User: How does an antibody grip a mostly helical surface where greasy side chains lie among charged ones? The target is the histidine-containing phosphotransfer protein of Rubroshorea leprosula.

Target: MANNREALNNRLIALISSMEQEGMVDHRLAEARDLKEIISPFFFAELIPTFSSDAFNTLRELTAALAKTDLDFHQLAELCIKIRGSTSCIGACRMADACVRLSQAIDARSKEECMSAFEILKNEYLALYEKLDKIVELERMILSHETDD

Starting Fv: VH: DVQLQESGPSLVKPSQTLSLTCSVTGDSVRRDSWSWIRKFPGNRLEYMGYVNFKDNTYYNPSLKSRISITRDTSKNQYYLDLNSVTTEDTATYYCANVLRNYWGQGTLVTVSA VL: DIVLTQSPATLSVTPGNSVSLSCRASQSVSVYLHWYQQKSHESPRLLIKFAALSVSGIPSRFSGSGSGTDFTLSINSVETEDFGMYFCQQFYNSIMTFGGGTKLEIK

Here is the predicted structure of the unmutated complex.
Amino acid sequence: MANNREALNNRLIALISSMEQEGMVDHRLAEARDLKEIISPFFFAELIPTFSSDAFNTLRELTAALAKTDLDFHQLAELCIKIRGSTSCIGACRMADACVRLSQAIDARSKEECMSAFEILKNEYLALYEKLDKIVELERMILSHETDD
Amino acid sequence: DVQLQESGPSLVKPSQTLSLTCSVTGDSVRRDSWSWIRKFPGNRLEYMGYVNFKDNTYYNPSLKSRISITRDTSKNQYYLDLNSVTTEDTATYYCANVLRNYWGQGTLVTVSA
Amino acid sequence: DIVLTQSPATLSVTPGNSVSLSCRASQSVSVYLHWYQQKSHESPRLLIKFAALSVSGIPSRFSGSGSGTDFTLSINSVETEDFGMYFCQQFYNSIMTFGGGTKLEIK
């Protein structure tokens, strides 16, 4: 009979692989998970929610900053750099590309372009979050079945 | 709430083995990875090594022939042995779980004749 | 051996100003780099994990960026409690090392 933990792990690996194949993430997501086998078994389950929370909070700040009558493009640039930087820890390359587009709109000092680029960025985050939420669920289930050797 | 406490000698003679104990409360030594770090008098930090949840060890290459990190999961402790010490091993020694930001208070060990 | 070179060695700043601290790796460490603070007579404190991720209980004025070989810790509007030593630390190939440190001191 198949080990329930093994079946869950195979599902999680397949999910990460499908995210790579569609270009949502690069190899760094799988690499980050591999560290759990050496450094700490809780590593990946802590990493993913930390990224999701950091990104969500920065998007909330961007939303508020873009709602102003007169935009503070310096503030927008700082927030864009922050969220773009955070994508590296999981290799969220498609979301990172959306951050680049927002950065270009900020450099152009165009509110209209910033709003359009920001909508794309939000949609990329939401698509990514849906997958990351499932990853965390699977990882936590796997951890509940693991035993010491 | 997790606590780490270093214990052991404060003075060791050259050529002897420095042996330290880290006692962990509030978490299980068995289920995570646990490190030793030291701070030299010039405020330089050195990551000495760690033992992981599978009982595998990973050491700084500069210490590889002299260092041993072990654990006793029944006592919820882990240990540092550093062989053949010299005065250059004088430092404050910390036990830690670095990724979870758990640190002991540190213990100064002086190597002197 | 992966060597981490921190610059500057000492940074003098007036409280309220912003600063950036540099860490350069001798080879790529991807994003597997942490930032620590150590004040006099205290244990090190984790500030930033994975080059850019927040740590619970750390003020938002601390932020990190970079990947590969070049990393930056930024402190917006430095406060008097921020003075002390700052270290970067890598864990790329299971062998962990610290940088030499940057001392942040009052100008």
């Amino acid at each position: 009979m198949a080990n329930n933990r093994e079946a869950l792990n195979n599902r999680l690996i397949a999910l990460i692989s499908s995210m790579e194949q569609e270009g949502m993430v690069d190899h760094r997501l799988a690499e980050a998970r591999d560290l759990k086998e050496i450094i700490s078994p809780f590593f990946f389950a802590e990493l993913i929610p930390t990224f999701s929370s950091d990104a969500f909070n920065t998007l909330r700040e961007l939303t508020a900053a873009l709602a102003k009558t007169d935009l503070d493009f310096h503030q927008l640039a700082e927030l864009c750099i922050k969220i773009r930087g955070s994508t590296s820890c999981i290799g969220a390359c498609r979301m990172a590309d959306a951050c680049v587009r927002l950065s270009q709109a900020i450099d152009a000092r165009s509110k209209e372009e910033c709003m359009s680029a920001f909508e794309i960025l939000k949609n990329e985050y939401l698509a990514l979050y849906e997958k990351l939420d499932k990853i965390v669920e699977l990882e936590r289930m796997i951890l509940s079945h693991e035993t010491d050797d | 709430d997790v606590q780490l406490q270093e214990s052991g000698p404060s003075l060791v003679k050259p050529s002897q083995t420095l042996s330290l104990t880290c006692s962990v409360t509030g978490d299980s030594v068995r289920r995570d990875s646990w490190s030793w770090i030291r701070k030299f008098p010039g405020n330089r930090l050195e990551y000495m090594g760690y033992v992981n949840f599978k009982d595998n060890t990973y050491y700084n290459p500069s210490l590889k022939s002299r260092i041993s990190i072990t654990r006793d999961t029944s006592k919820n402790q882990y240990y540092l042995d550093l062989n053949s010490v010299t005065t250059e091993d004088t430092a404050t020694y910390y036990c830690a779980n670095v990724l979870r930001n758990y640190w002991g208070q540190g213990t100064l060990v002086t190597v002197s004749a | 051996d992966i060597v981490l070179t921190q610059s500057p060695a000492t940074l003098s700043v007036t409280p309220g100003n912003s600063v950036s601290l540099s860490c350069r790796a001798s080879q790529s460490v991807s994003v597997y780099l942490h930032w620590y603070q150590q004040k006099s007579h205290e244990s090190p404190r984790l500030l930033i994990k994975f080059a850019a991720l927040s740590v619970s209980g750390i003020p938002s004025r601390f932020s990190g960026s970079g990947s590969g070989t070049d990393f930056t810790l930024s402190i917006n509007s430095v406060e008097t409690e921020d003075f002390g030593m700052y270290f970067c630390q890598q864990f790329y190939n299971s062998i962990m090392t610290f940088g030499g440190g940057t001392k942040l001191e009052i100008k």

Reply: It has to cover nonpolar patches without stranding charges away from water. All structures and outcomes here come from comparing computed interfaces, not from measurement. Numbering runs sequentially along each chain.

User: What does light-chain A52→N in CDR-L2 do?

Reply: Predicted binding is essentially unchanged. Alanine only grazes the target, while asparagine rests against target G85 to no evident benefit. The starting Fv remains the current lead.

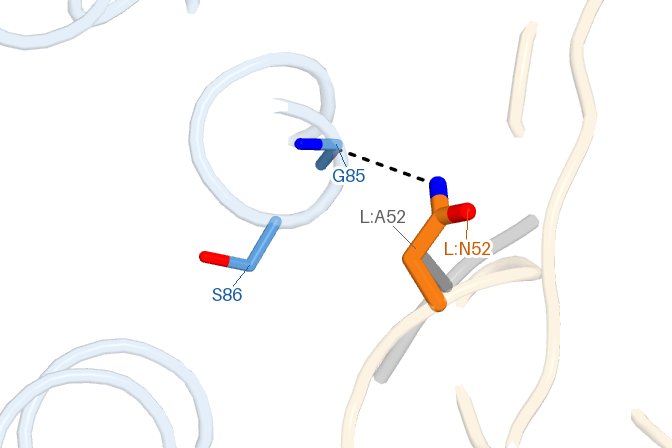
Light-chain A52→N near target G85 and S86, with the old side chain gray, the new orange and target residues blue. Throughout, dashed lines are the polar contacts of just the one model drawn; the description keeps to bonds found in a majority of the models.

User: How about heavy-chain D32→E with light-chain Y32→G, A52→E and S94→I?

Reply: This mutant is a far poorer predicted binder, with no reliable placement on the target. Heavy-chain D32 originally hydrogen-bonds to target S40, and light-chain Y32 covers target L35. Glycine would remove that cover, but no single substitution can be blamed.

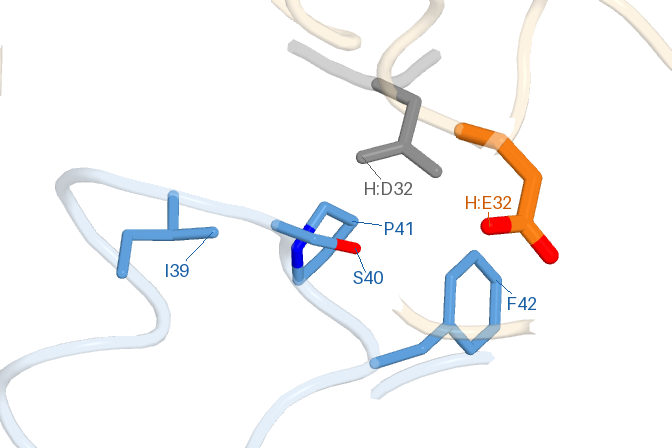
Heavy-chain D32→E beside target I39, S40, P41 and F42.

User: And light-chain F91→Y in CDR-L3?

Reply: It is a poorer predicted binder. Both rings lie against target I39 and F43, so the contacts don't explain the drop. The added hydroxyl may be costly in such greasy surroundings.

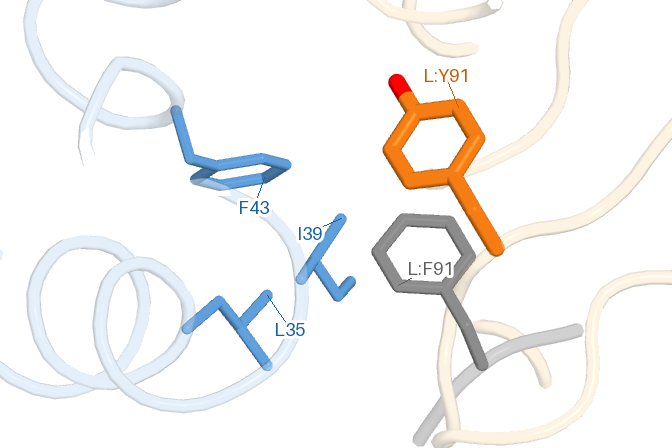
Light-chain F91→Y with target L35, I39 and F43.

User: What about heavy-chain R31→N, S33→M, F53→V and L99→D?

Reply: The result is a far poorer predicted binder whose position is uncertain. In the current lead, heavy-chain S33 hydrogen-bonds to the target's I39 backbone, F53 spans target K36, E37, S40 and P41, and L99 meets target I39 and F43. Losing a hydroxyl, shrinking a ring and burying an acid could each hurt.

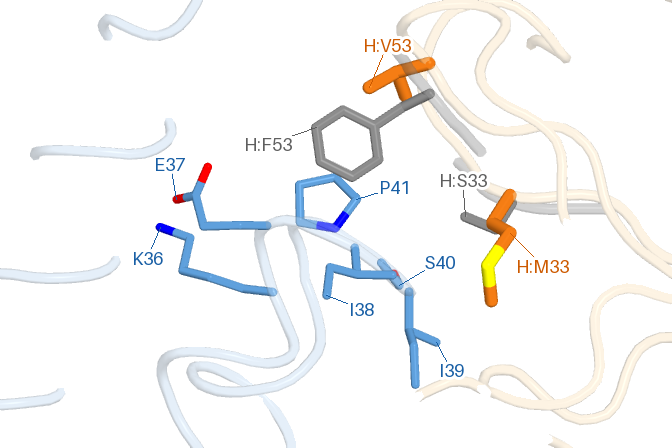
Heavy-chain F53→V and S33→M, overlaid on the earlier pose, beside target K36 through P41.

User: Next, heavy-chain Y50→V in CDR-H2?

Reply: That makes a poorer predicted binder. Valine touches target I38, which tyrosine only skims, but its neighbors rearrange. Heavy-chain N52 shifts its hydrogen bonding from the target's I38 backbone to E37, and heavy-chain F53 leaves target K36 and E37. The tyrosine may support the loop's shape.

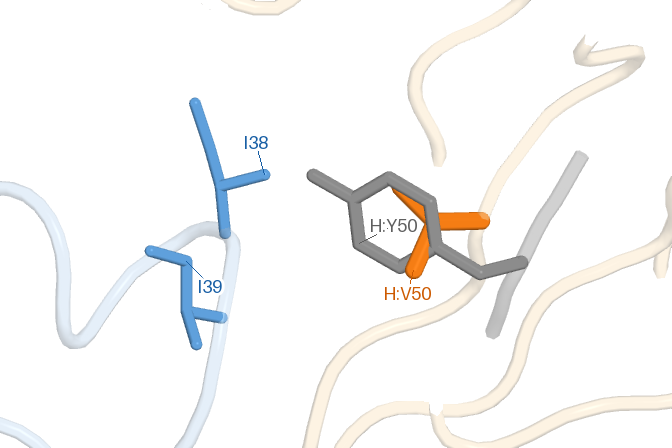
Heavy-chain Y50→V near target I38 and I39.

User: What happens with light-chain Y32→L, F50→M and L53→F?

Reply: They give a far poorer predicted binder, with no trustworthy binding geometry. The original residues cover target L35, F43, L47, F51 and C89, among others. All the replacements are hydrophobic, which suggests that shape matters too.

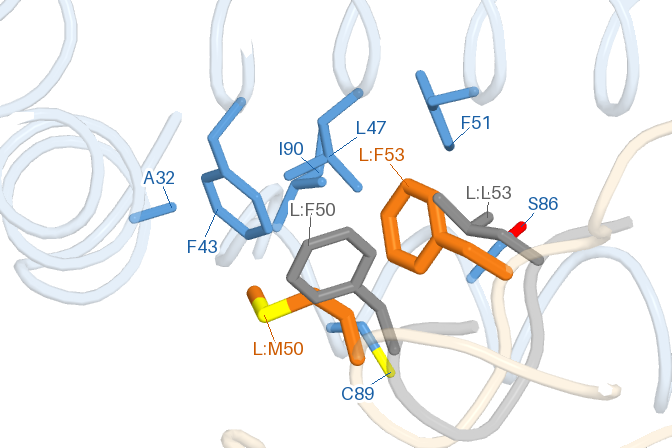
Light-chain L53→F and F50→M near target F43, L47, F51 and C89.

User: And light-chain S30→D in CDR-L1?

Reply: This is a better predicted binder and becomes the current lead. Serine hardly reaches target R28, whereas aspartate forms a salt bridge with it. That pairing probably drives the gain, although contacts also shift elsewhere, with heavy-chain D32 letting go of target S40 and F42.

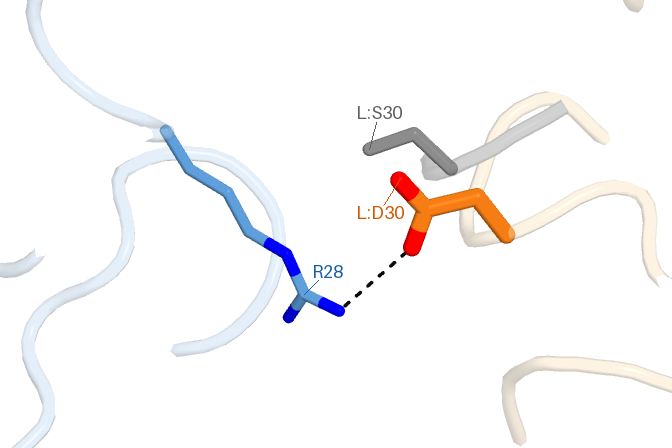
Light-chain S30→D beside target R28.

User: How do heavy-chain N52→T, F53→Y, R100→G and N101→E fare?

Reply: Together they make a better predicted binder, and all are carried forward. In CDR-H2, T52 stays against target I38 without asparagine's hydrogen bond, while Y53 adds one to the target's K36 backbone. Heavy-chain S33 now bonds to the I38 backbone, and heavy-chain V98 meets target I39.

In CDR-H3, G100 gives up the salt bridge to target E46, and E101 puts a like charge near it. A closer fit around target I38 and I39 may outweigh those costs.

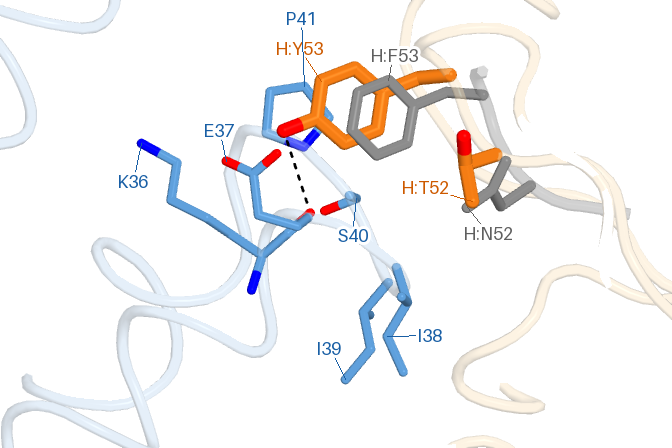
Heavy-chain F53→Y and N52→T along target K36 through P41.

User: What of heavy-chain N56→R in CDR-H2?

Reply: It is a comparable predicted binder, so the current lead stays. Neither side chain makes lasting contact with the target.

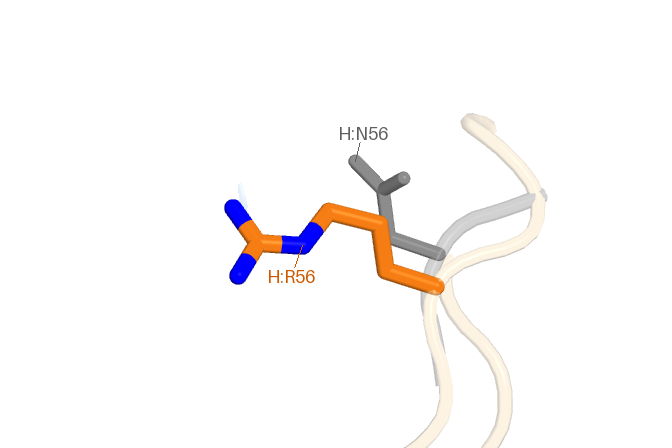
Heavy-chain N56→R, with no target residue close enough to draw.

User: And heavy-chain L99→K with light-chain Y32→F, K49→T and S54→Y?

Reply: The combination is a poorer predicted binder. Heavy-chain K99 keeps leucine's contacts and adds a salt bridge to target E46, and light-chain F32 still covers target L35. However, light-chain Y54 loses serine's hydrogen bonds to target D54, and framework T49 makes no lasting contact. Those lost bonds, or a charge beside hydrophobic residues, may be responsible.

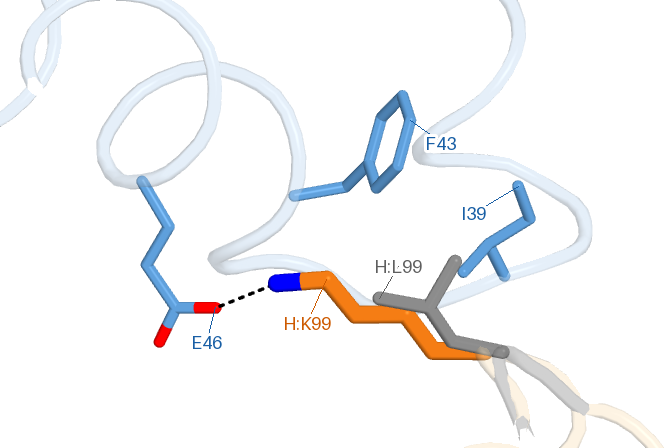
Heavy-chain L99→K with target I39, F43 and E46.

User: What does heavy-chain L99→V do on its own?

Reply: It too yields a poorer predicted binder. The shorter valine keeps target I39 but loses F43, and light-chain V31 slips off target C89. Leucine's reach seems to matter at this CDR-H3 position.

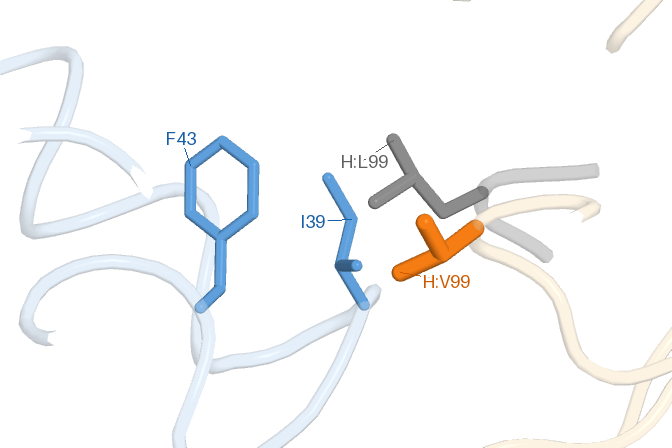
Heavy-chain L99→V near target I39 and F43.

User: How about heavy-chain D55→G with light-chain F91→M and M96→W?

Reply: This mutant is a better predicted binder and takes over as the current lead. In CDR-L3, M91 preserves the contact with target I39, while the large ring of W96 reaches target I38, which M96 does not. Heavy-chain position 55 has no lasting contact either way. The added hydrophobic cover is a plausible cause, though not an isolated one.

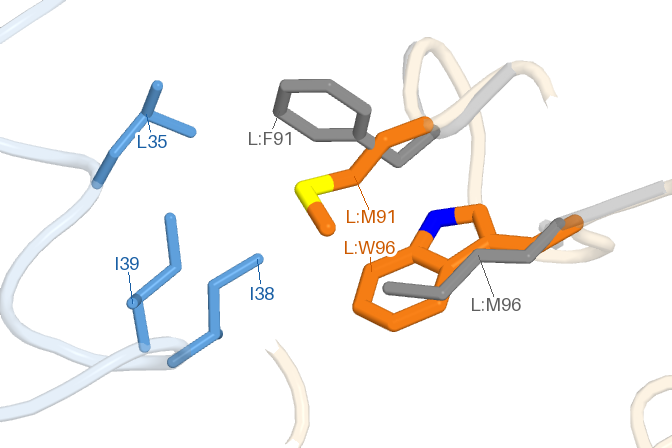
Light-chain F91→M and M96→W with target L35, I38 and I39.

User: Then light-chain Y32→L, K49→L, L53→V and S54→T?

Reply: A far poorer predicted binder results. Light-chain L32 only brushes target L35, V53 trades target L47 for T50, and T54 loses the hydrogen bonds to target D54. Light-chain L49 makes no lasting contact. Several weakened holds probably add up.

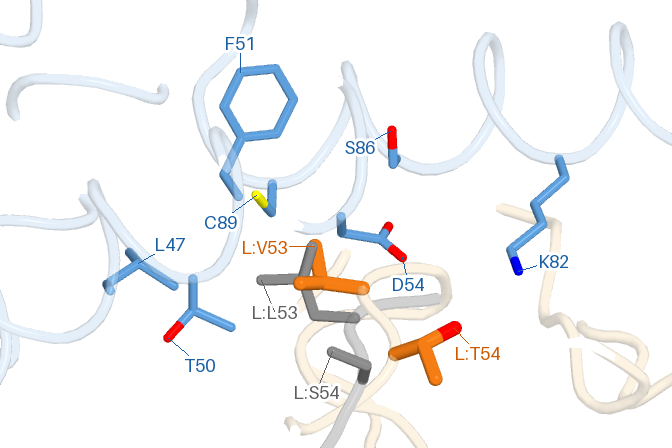
Light-chain L53→V and S54→T near target L47, T50, D54 and C89.

User: And light-chain N93→S in CDR-L3?

Reply: Predicted binding is about the same, and the substitution is not kept. Neither residue engages the target consistently.

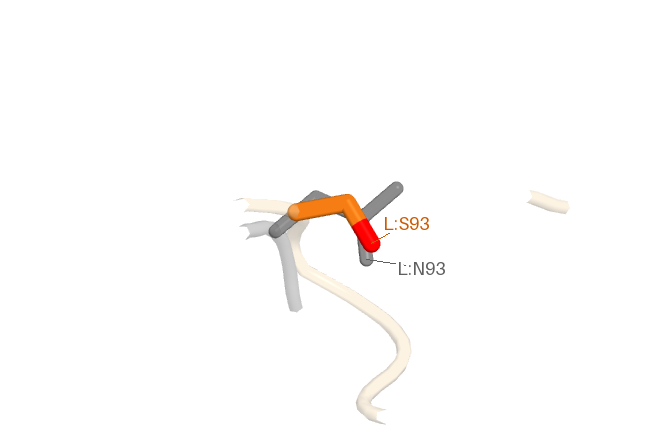
Light-chain N93→S, with no target residue near enough to show.

User: What about heavy-chain R31→E and D32→S with light-chain L53→V?

Reply: They produce a poorer predicted binder. In CDR-H1, R31 lies against target F42, which glutamate only grazes, and position 32 stays marginal. Light-chain V53 trades target S86 for T50, and light-chain F50 loses target L47. Either region could account for the decline.

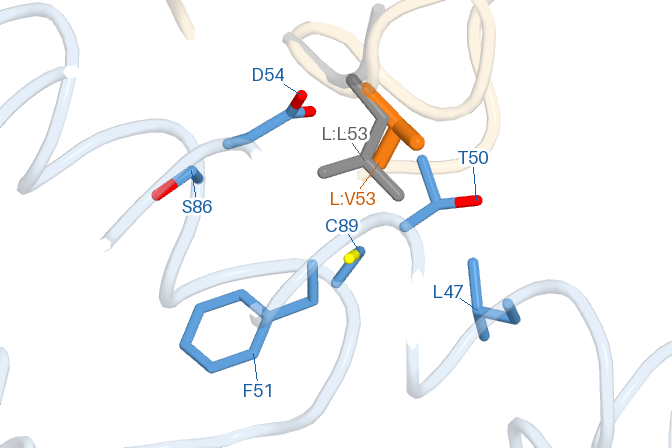
Light-chain L53→V near target L47, T50, S86 and C89.

User: And heavy-chain D32→Y, Y50→T and Y53→N with light-chain F50→V?

Reply: This is a far poorer predicted binder. Heavy-chain Y32 gains target F42, but N53 keeps only target P41 and T50 has no lasting contact. Light-chain V50 abandons target L35, F43 and L47 for C89. Replacing broad rings with small side chains probably leaves too much uncovered.

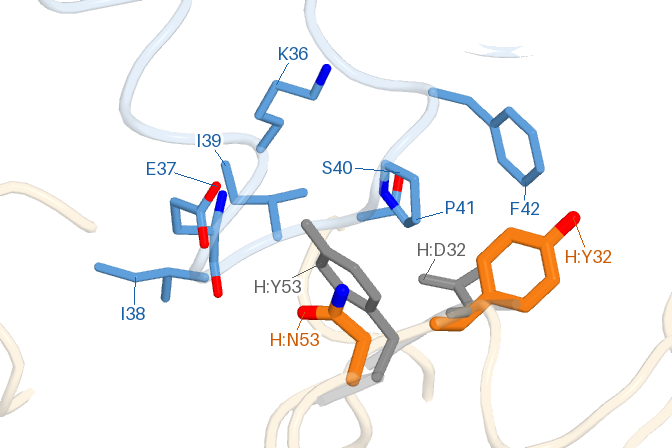
Heavy-chain Y53→N and D32→Y along target K36 through F42.

User: What does heavy-chain Y53→F do?

Reply: It is a similar predicted binder, so tyrosine stays. Phenylalanine loses the hydrogen bond to the target's K36 backbone but covers the same residues, suggesting that the ring matters more than its hydroxyl.

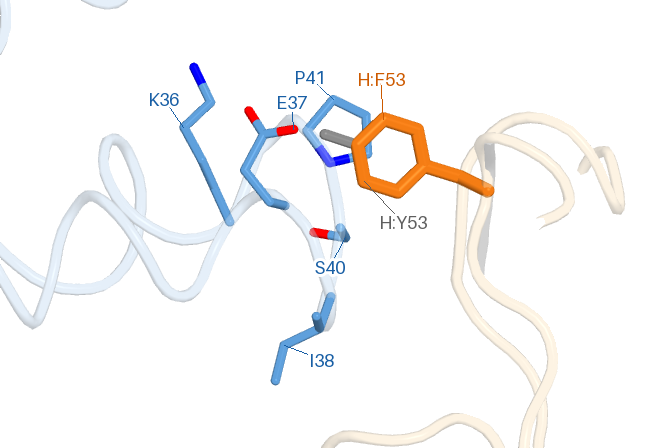
Heavy-chain Y53→F beside target K36, E37, S40 and P41.

User: Which design is best overall, and what does this target want?

Reply: The current lead is a far better predicted binder than the start, with a confidently modelled interface. It carries heavy-chain N52→T, F53→Y, D55→G, R100→G and N101→E, and light-chain S30→D, F91→M and M96→W.

Final Fv: VH: DVQLQESGPSLVKPSQTLSLTCSVTGDSVRRDSWSWIRKFPGNRLEYMGYVTYKGNTYYNPSLKSRISITRDTSKNQYYLDLNSVTTEDTATYYCANVLGEYWGQGTLVTVSA VL: DIVLTQSPATLSVTPGNSVSLSCRASQSVDVYLHWYQQKSHESPRLLIKFAALSVSGIPSRFSGSGSGTDFTLSINSVETEDFGMYFCQQMYNSIWTFGGGTKLEIK

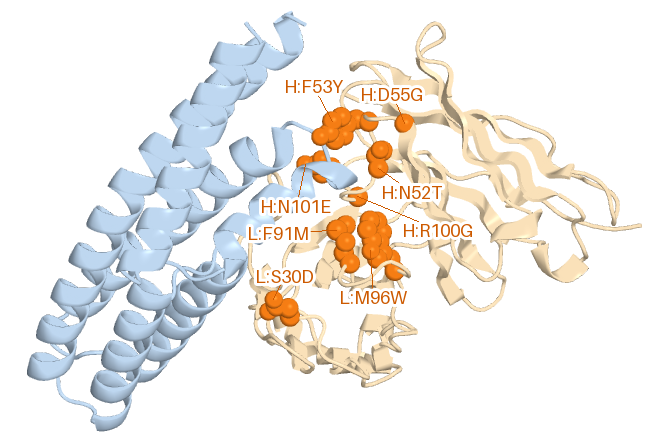
The final complex, with the target pale blue, the binder pale orange and side chains that differ from the start as orange spheres.

The predictions favor well-fitted hydrophobic cover of target I38, I39 and F43, here from heavy-chain T52, V98 and L99 and light-chain M91 and W96. They also favor an aromatic ring at heavy-chain 53 over target K36 through P41. The best design keeps light-chain Y32, F50 and L53 across target L35, L47 and C89, though these are only tested in groups.

Among polar contacts, the clearest predicted gain is an acid at light-chain 30 facing target R28. Heavy-chain S33 bonds to the target backbone, heavy-chain K54 pairs with target E37, and light-chain S54 bonds to target D54. A salt bridge to target E46 appears dispensable.

The predictions argue against valine at heavy-chain 50 or 99, tyrosine at light-chain 91, and shrinking several contact residues at once.